The binder covers a surface of a DUF2787 domain-containing protein from Gammaproteobacteria that is formed by a helical face, the strands beside it and several charged loops. All structures and outcomes described here are computational predictions, not laboratory measurements.

Target sequence: MNSVITRYECISLSQNLQSYISALIDLAAVPEHAERIALNFRHSAYHANKKGPHPLEVHLTRLDNSQVWKITTMTSFAFPDDSSSELEVELYFNFNHQWFYQPDIDRCELNRPEVIDLFHSWQRALLKVFRTGGFDSFAISTINRSAQTTA

Starting binder, a 91-residue minibinder: MSKKKKIEIPKIENLSKYSAGLYLVEIFDEDDDLLKIKLVKAKNEDEILRKARRLLRKVAASDDDDDDVIYYVYIANDKGGVYDIRARVRR

Computed backbone of the complex, before any changes:
Amino acid sequence: MNSVITRYECISLSQNLQSYISALIDLAAVPEHAERIALNFRHSAYHANKKGPHPLEVHLTRLDNSQVWKITTMTSFAFPDDSSSELEVELYFNFNHQWFYQPDIDRCELNRPEVIDLFHSWQRALLKVFRTGGFDSFAISTINRSAQTTA
Amino acid sequence: MSKKKKIEIPKIENLSKYSAGLYLVEIFDEDDDLLKIKLVKAKNEDEILRKARRLLRKVAASDDDDDDVIYYVYIANDKGGVYDIRARVRR
């Protein structure tokens, strides 16, 4: 019943990846009042041995009671080296503001050909991970509509 | 239960304006699983090859396999693929 918007200006999410995400939102039974959510996907052994799929976090919003979700950000995390004990952002895509971030490149435009090519390759790899059951841990969080907005 | 990870991205007033010399590097294993993907700044092809080799060594260092391991390294710039390398890394 839930669906996820696939077109984000210069980047498109594949229909197959959208179907996996929307099915998980259906399964999670998101409360009707929740307008912002975060999905977290993990390969449980990654923290212990630094092998396998990297953790993925997807933020989504919707209008009120809608069943149509828009992705706001997609983030990959990684240990920066074998000695690290903390995950750091590896890849960050912000669809609302149309920028990409990577630690050693910093922030740049989402519409750069190199970034579009990266996202294309990355989402194909994500789809393979979903299809093969590589994410074995899934969590959903609701993000309260914010009273903490200050302006 | 997974803990919500809070992301704090530095607020940068100047968006990065990387021009010529930005490369996409991808590293796959023999099963065509993506092991590493990132953008890499390099001033020329000699430098991107050195940086890609360094990146491959890091990827290979986490591999438990006793045997030599085969990796596939794809390198592209803003016009498309520049290198498609089959690399054997010795243990």

In the starting model, the binder's first two strands lie against target Ile105 and the helical stretch from Glu114 to Trp122, while its loops reach target Lys51 and Lys128. Each variant mutates the running best binder and is compared with it.

The first variant changes Leu24 to Val, Lys38 to Arg, Ser62 to Val and Arg90 to Leu. Leu24, in the first strand, rests on target Asp117 and Leu118. Lys38, in the second, lies against target Gln102 and forms a salt bridge with Asp104. Helical Ser62 makes a backbone hydrogen bond to target Lys51, and loop residue Arg90 has no stable contact. The variant is superior by the score and becomes the running best. Val24 meets target Glu114 and Leu118, Arg38 keeps the salt bridge, and Val62 sits against target Lys50, Lys51 and Asp82. The binder also shifts, its Ile7 leaving target Tyr92 and its Tyr18 leaving Ile105. Nonpolar contact between Val62 and the lysines' aliphatic stems may help, although no single mutation can be credited.

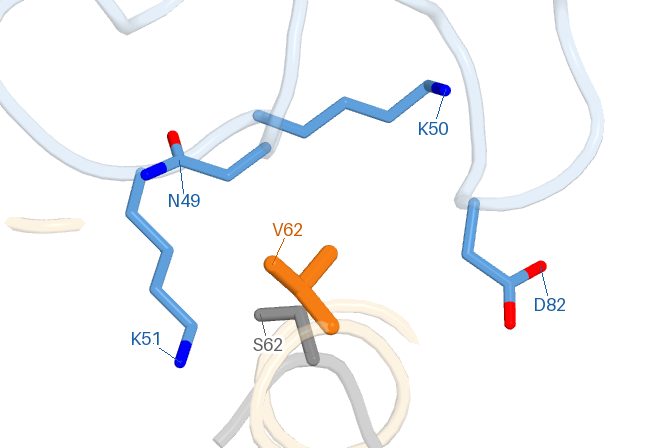
Ser62 to Val, with the old side chain in gray, the new one in orange, and target Asn49, Lys50, Lys51 and Asp82 in blue. Each close-up shows one of several predicted models, with close polar atoms joined by dashes; the text counts only contacts that most of the models share.

Next come Asp32 to Ser, Leu35 to Tyr and Leu39 to Phe. Loop residue Asp32 has a backbone hydrogen bond to target Lys128, and Leu35 grazes target His54. Leu39, in the second strand, nestles among target Phe100, Ile105, Glu114 and Leu118, with a backbone hydrogen bond to Gln102. The set is predicted to weaken binding greatly. No reliable placement emerges, possibly because an aromatic ring fits poorly where Leu39 sat.

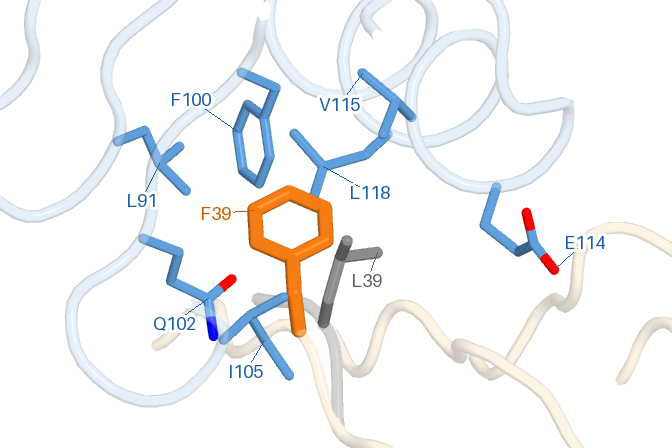
Leu39 to Phe, overlaid on the earlier pose, among target Phe100, Gln102, Ile105, Glu114 and Leu118.

Another variant combines Tyr18 to Phe, Tyr23 to Phe and Asp78 to Ser. Neither tyrosine has a lasting target contact, while loop residue Asp78 lies against target Pro113 and the like-charged Glu114. The score is essentially unchanged, and the running best stays. The pose shifts, both phenylalanines remain off the interface, and Ser78 only brushes its target neighbors. Any relief from repulsion may be offset by lost contact.

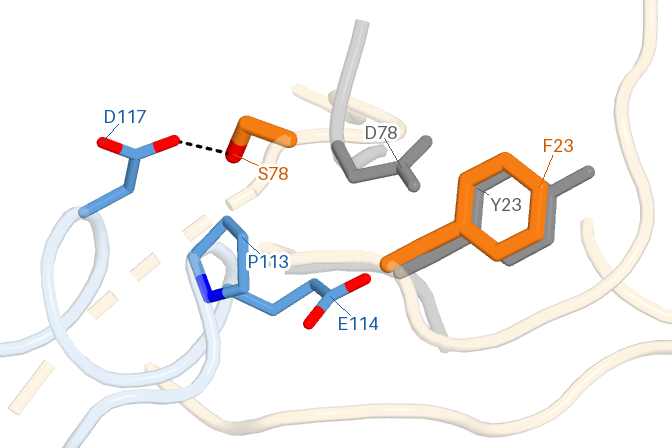
Asp78 to Ser and Tyr23 to Phe, with target Pro113, Glu114 and Asp117.

Leu22 to Gln, Lys36 to Glu and Leu39 to Ile all fall in the binder's strands. Leu22 rests on target Arg112 and Glu114, Lys36 pairs with target Glu90, and Leu39 occupies its largely hydrophobic site. The calculation strongly disfavors this variant and cannot dock it with confidence. Glu36 would face a like charge, Gln22 makes a nonpolar contact polar, and isoleucine branches closer to the backbone than leucine does. Any of these could contribute.

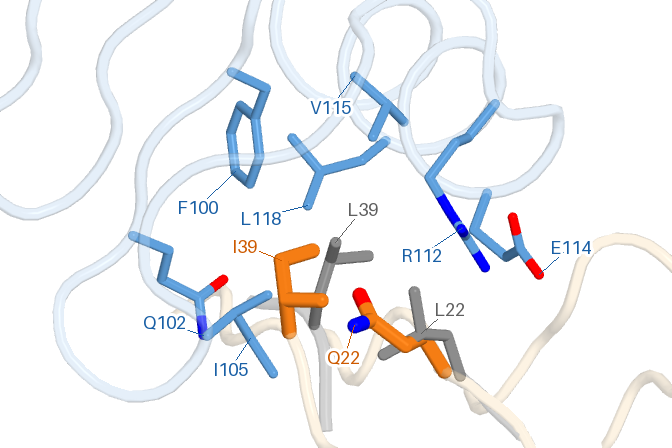
Leu39 to Ile and Leu22 to Gln, overlaid on the earlier pose, with target Phe100, Ile105, Arg112, Glu114 and Leu118.

Tyr18 to Phe returns, now with Phe28 to Tyr in the first strand and Asp84 to Leu in the fourth. None of the original residues touches the target consistently. This variant comes out ahead in the prediction and is carried forward. Tyr28 lightly touches target Ser121 and Arg124, and the other two remain apart from the target. So little contact does not readily explain the gain.

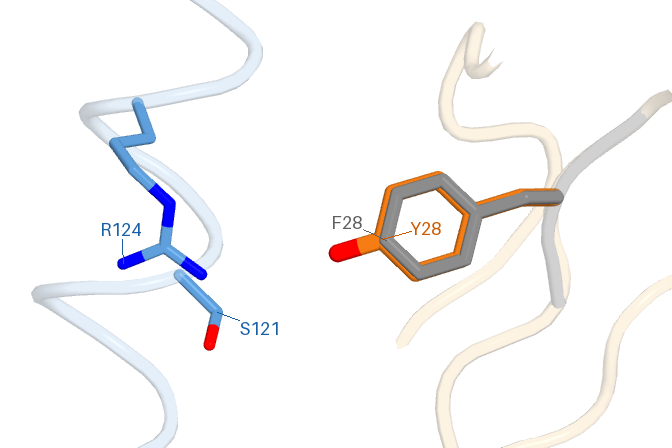
Phe28 to Tyr, beside target Ser121 and Arg124.

The following variant changes Tyr28 to Glu, Asp33 to Trp, Ile37 to Arg and Leu39 to Tyr. Tyr28 skims target Ser121 and Arg124, and loop residue Asp33 forms a salt bridge with target Lys128. Ile37 and Leu39 both press on target Leu118, with Leu39 also reaching Phe100 and Glu114. By the score it is far inferior, and its position on the target is uncertain. A plausible cause is the loss of the salt bridge together with bulky charged or polar groups entering the hydrophobic center.

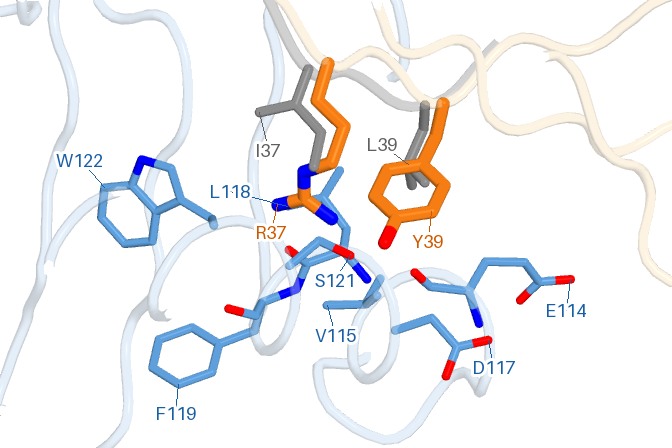
Leu39 to Tyr and Ile37 to Arg, overlaid on the earlier pose, with target Glu114, Leu118, Ser121 and Trp122.

Val24 to Ile is then tested with Asp33 to Glu, Arg38 to Glu and Lys41 to Ala. Val24 contacts target Glu114 and Leu118, Asp33 and Arg38 pair with target Lys128 and Asp104 respectively, and Lys41 grazes target Ile105. Predicted binding weakens sharply, with no dependable pose. The charge reversal at position 38 is the likeliest cause, since it would turn attraction to target Asp104 into repulsion.

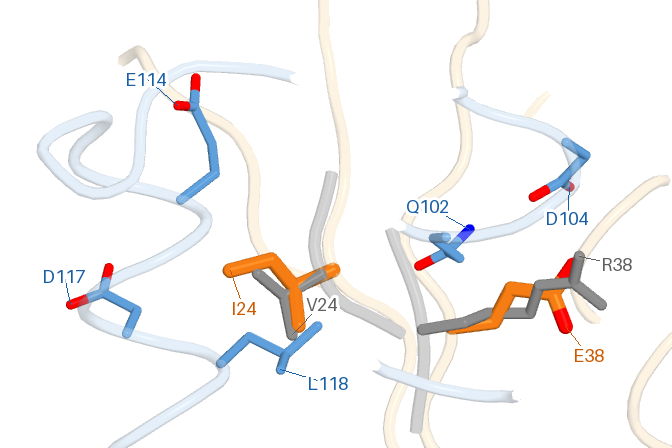
Val24 to Ile and Arg38 to Glu, overlaid on the earlier pose, with target Gln102, Asp104, Glu114 and Leu118.

Leu22 to Glu, Val62 to Asn and Asp63 to Glu span two parts of the interface. Leu22 lies on target Arg112 and Glu114, Val62 on target Lys50 and Asp82, and Asp63 just reaches target Lys51. The variant falls far behind in the prediction, which settles on no clear arrangement. Two nonpolar contacts become polar, and Glu22 would bring a negative charge near target Glu114.

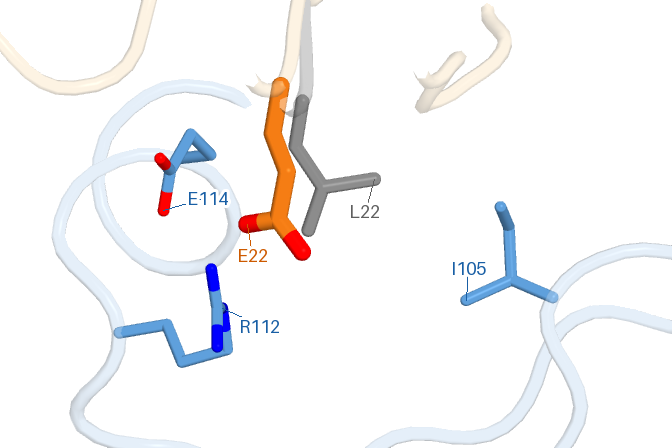
Leu22 to Glu, overlaid on the earlier pose, near target Ile105, Arg112 and Glu114.

A further variant carries Leu15 to Pro, Tyr28 to Phe, Arg38 to Lys and Val62 to Ala. Leu15 is in a loop without stable target contact, Tyr28 brushes target Ser121 and Arg124, Arg38 pairs with target Asp104, and Val62 meets target Lys50 and Asp82. The calculation disfavors it. Lys38 keeps the salt bridge and adds contact with target Gln102, but Phe28 loses touch and Ala62 only skims target Lys51 and Asp82. Elsewhere, binder Ile37 gains target Trp122 and binder Asp78 loses Pro113. Reduced packing at position 62 may account for part of the decline.

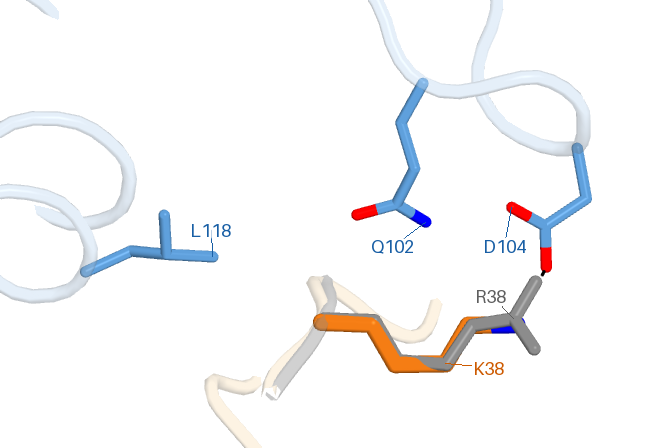
Arg38 to Lys, with target Gln102, Asp104 and Leu118.

Ala20 to Pro accompanies a repeat of Tyr23 to Phe and Asp78 to Ser. Of the original residues, only Asp78 steadily touches the target, at Pro113 and Glu114. The result is about level by the score, and the mutations are not kept. Ser78 retains target Pro113 and forms a hydrogen bond to Glu114, while Pro20 and Phe23 stay off the interface. Removing this like-charge pair again brings no net benefit, suggesting that it costs little.

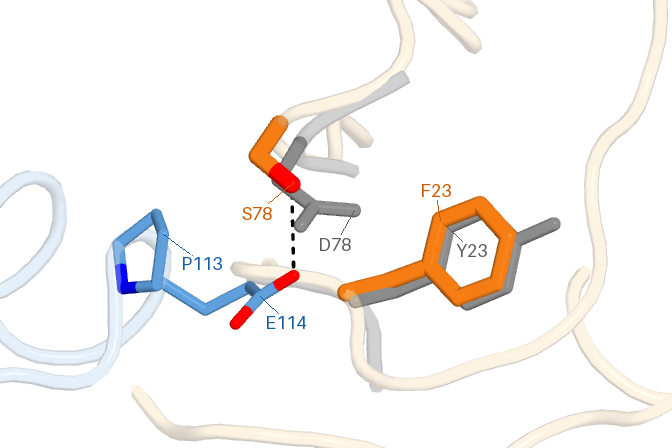
Asp78 to Ser and Tyr23 to Phe, with target Pro113 and Glu114.

Asp32 to Gly, Asp65 to Ser and Ala76 to Ser alter two loops and the third strand. Only Asp32 has a persistent contact, its backbone hydrogen bond to target Lys128. These mutations are predicted to strengthen binding, and the variant becomes the running best. Gly32 retains just a light touch on target Lys128, neither serine engages the target, and binder Asp78 stops packing against Glu114. The contacts offer no clear explanation, though glycine might ease the loop's geometry.

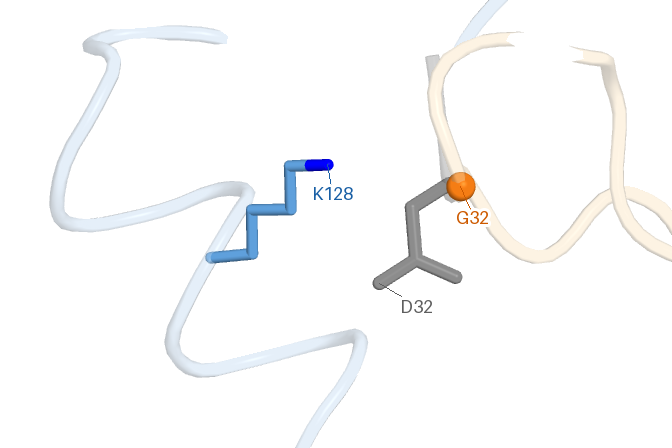
Asp32 to Gly, beside target Lys128.

In the next variant, Asp33 to Arg joins Leu35 to Lys and Leu39 to Ala. Asp33 pairs with target Lys128, Leu35 grazes target His54, and Leu39 sits among target Phe100, Ile105, Glu114 and Leu118. It proves far inferior by the score and yields no trustworthy complex. Arg33 would probably repel the lysine, while alanine would leave much of the leucine's site empty.

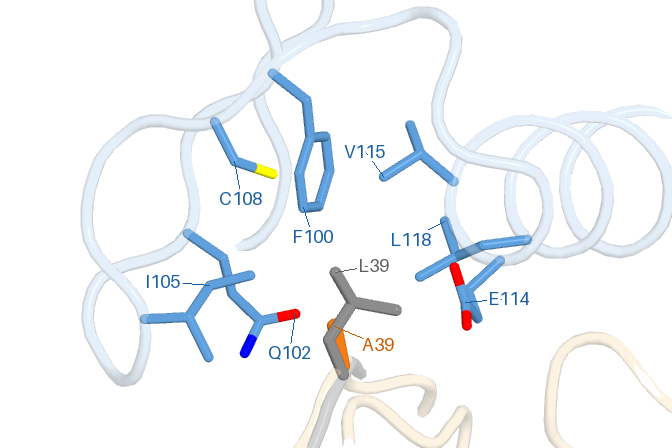
Leu39 to Ala, among target Phe100, Gln102, Ile105, Glu114 and Leu118.

Glu26 to Thr, Asp33 to Glu, Leu34 to Phe and Asp78 to Glu are made together. Glu26, in the first strand, forms a hydrogen bond to target Ser121. In the loops, Asp33 pairs with target Lys128, Leu34 rests on target Ala125, and Asp78 lies on target Pro113 near Glu114. This combination comes out well behind in the prediction, by a large margin. Both new glutamates preserve the earlier contacts, Phe34 adds target Trp122, and binder Arg38 gains Gln102, but Thr26 loses Ser121. That lost hydrogen bond may matter, although the contacts scarcely explain so large a drop.

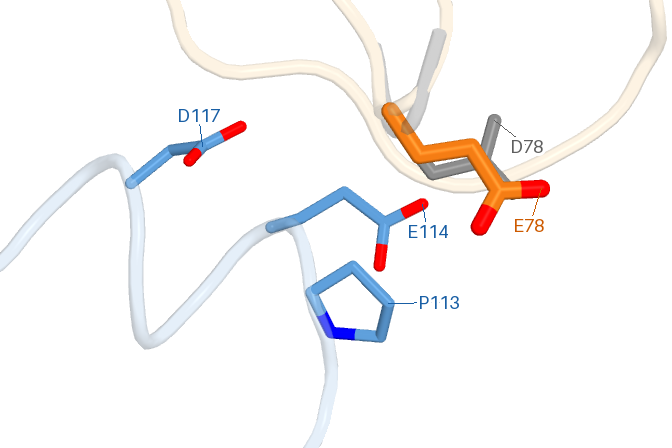
Asp78 to Glu, with target Pro113, Glu114 and Asp117.

Another set comprises Leu22 to Lys, Leu34 to Ala and Asp64 to Asn. Leu22 contacts target Arg112 and Glu114, Leu34 covers target Ala125, and loop residue Asp64 forms a salt bridge with target Lys51. Binding is predicted to be much weaker, and the pose is unresolved. The loss of two leucine contacts and a charge pair offers a likely reason.

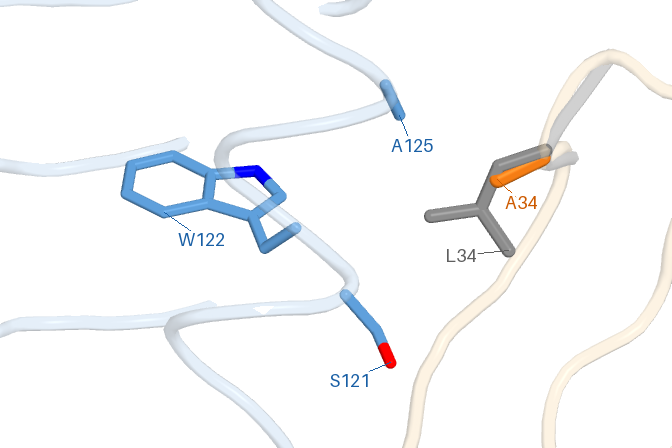
Leu34 to Ala, overlaid on the earlier pose, near target Ser121, Trp122 and Ala125.

Leu22 to Glu and Val24 to Ile reappear with Leu34 to Met and Asn77 to Gln. Leu22 lies on target Arg112 and Glu114, Val24 on Glu114 and Leu118, and Leu34 on Ala125, while Asn77 brushes target Asp117. The variant is heavily disfavored by the calculation, with no convincing placement. Glu22 is the most drastic chemical change. Since Gln and Lys at this position also accompany large losses, lost nonpolar contact is a better general explanation than charge alone.

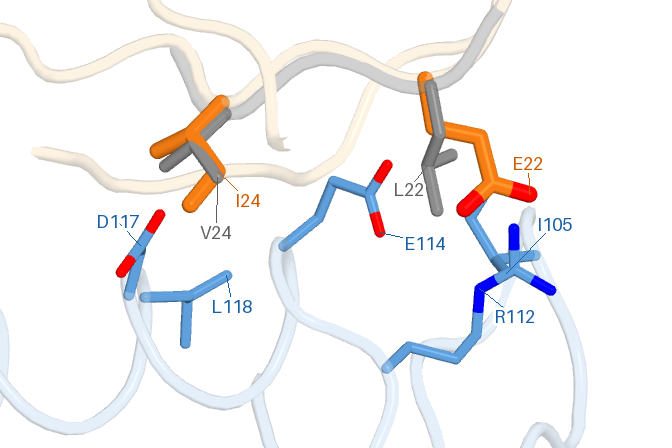
Leu22 to Glu and Val24 to Ile, overlaid on the earlier pose, with target Ile105, Arg112, Glu114, Asp117 and Leu118.

The best design overall is the variant that introduces Gly32, Ser65 and Ser76, and it inherits Phe18, Val24, Tyr28, Arg38, Val62, Leu84 and Leu90. It is far superior to the start by the score, and its interface is predicted with confidence.

Final binder: MSKKKKIEIPKIENLSKFSAGLYVVEIYDEDGDLLKIRLVKAKNEDEILRKARRLLRKVAAVDDSDDDVIYYVYISNDKGGVYLIRARVLR

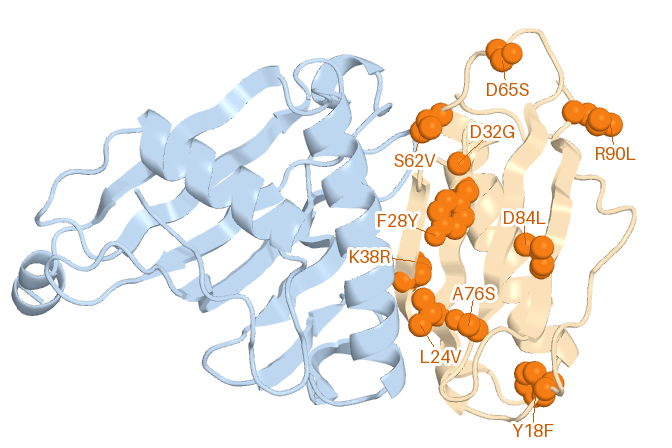
The final complex, with the target in pale blue, the binder in pale orange and side chains that differ from the start as orange spheres.

The predictions favor an aliphatic center on the binder: Leu39 against target Phe100, Ile105, Glu114 and Leu118, with its backbone bonded to Gln102, and Val24 and Ile37 also on Leu118. Leucines at 22 and 34 extend this surface to target Arg112 and Ala125, and valine at 62 suits target Lys50 and Asp82. Around these, the favored binder has positive side chains at 36 and 38 for target Glu90 and Asp104, acidic ones at 33 and 64 for target Lys128 and Lys51, and Glu26 for target Ser121. Position 78 tolerates Asp or Ser. Because mutations are always tested in groups, individual effects remain inferences, but the calculations argue against reversing the paired charges, placing polar or charged residues at 22 or 37, and replacing Leu39 with a smaller, aromatic or differently branched side chain.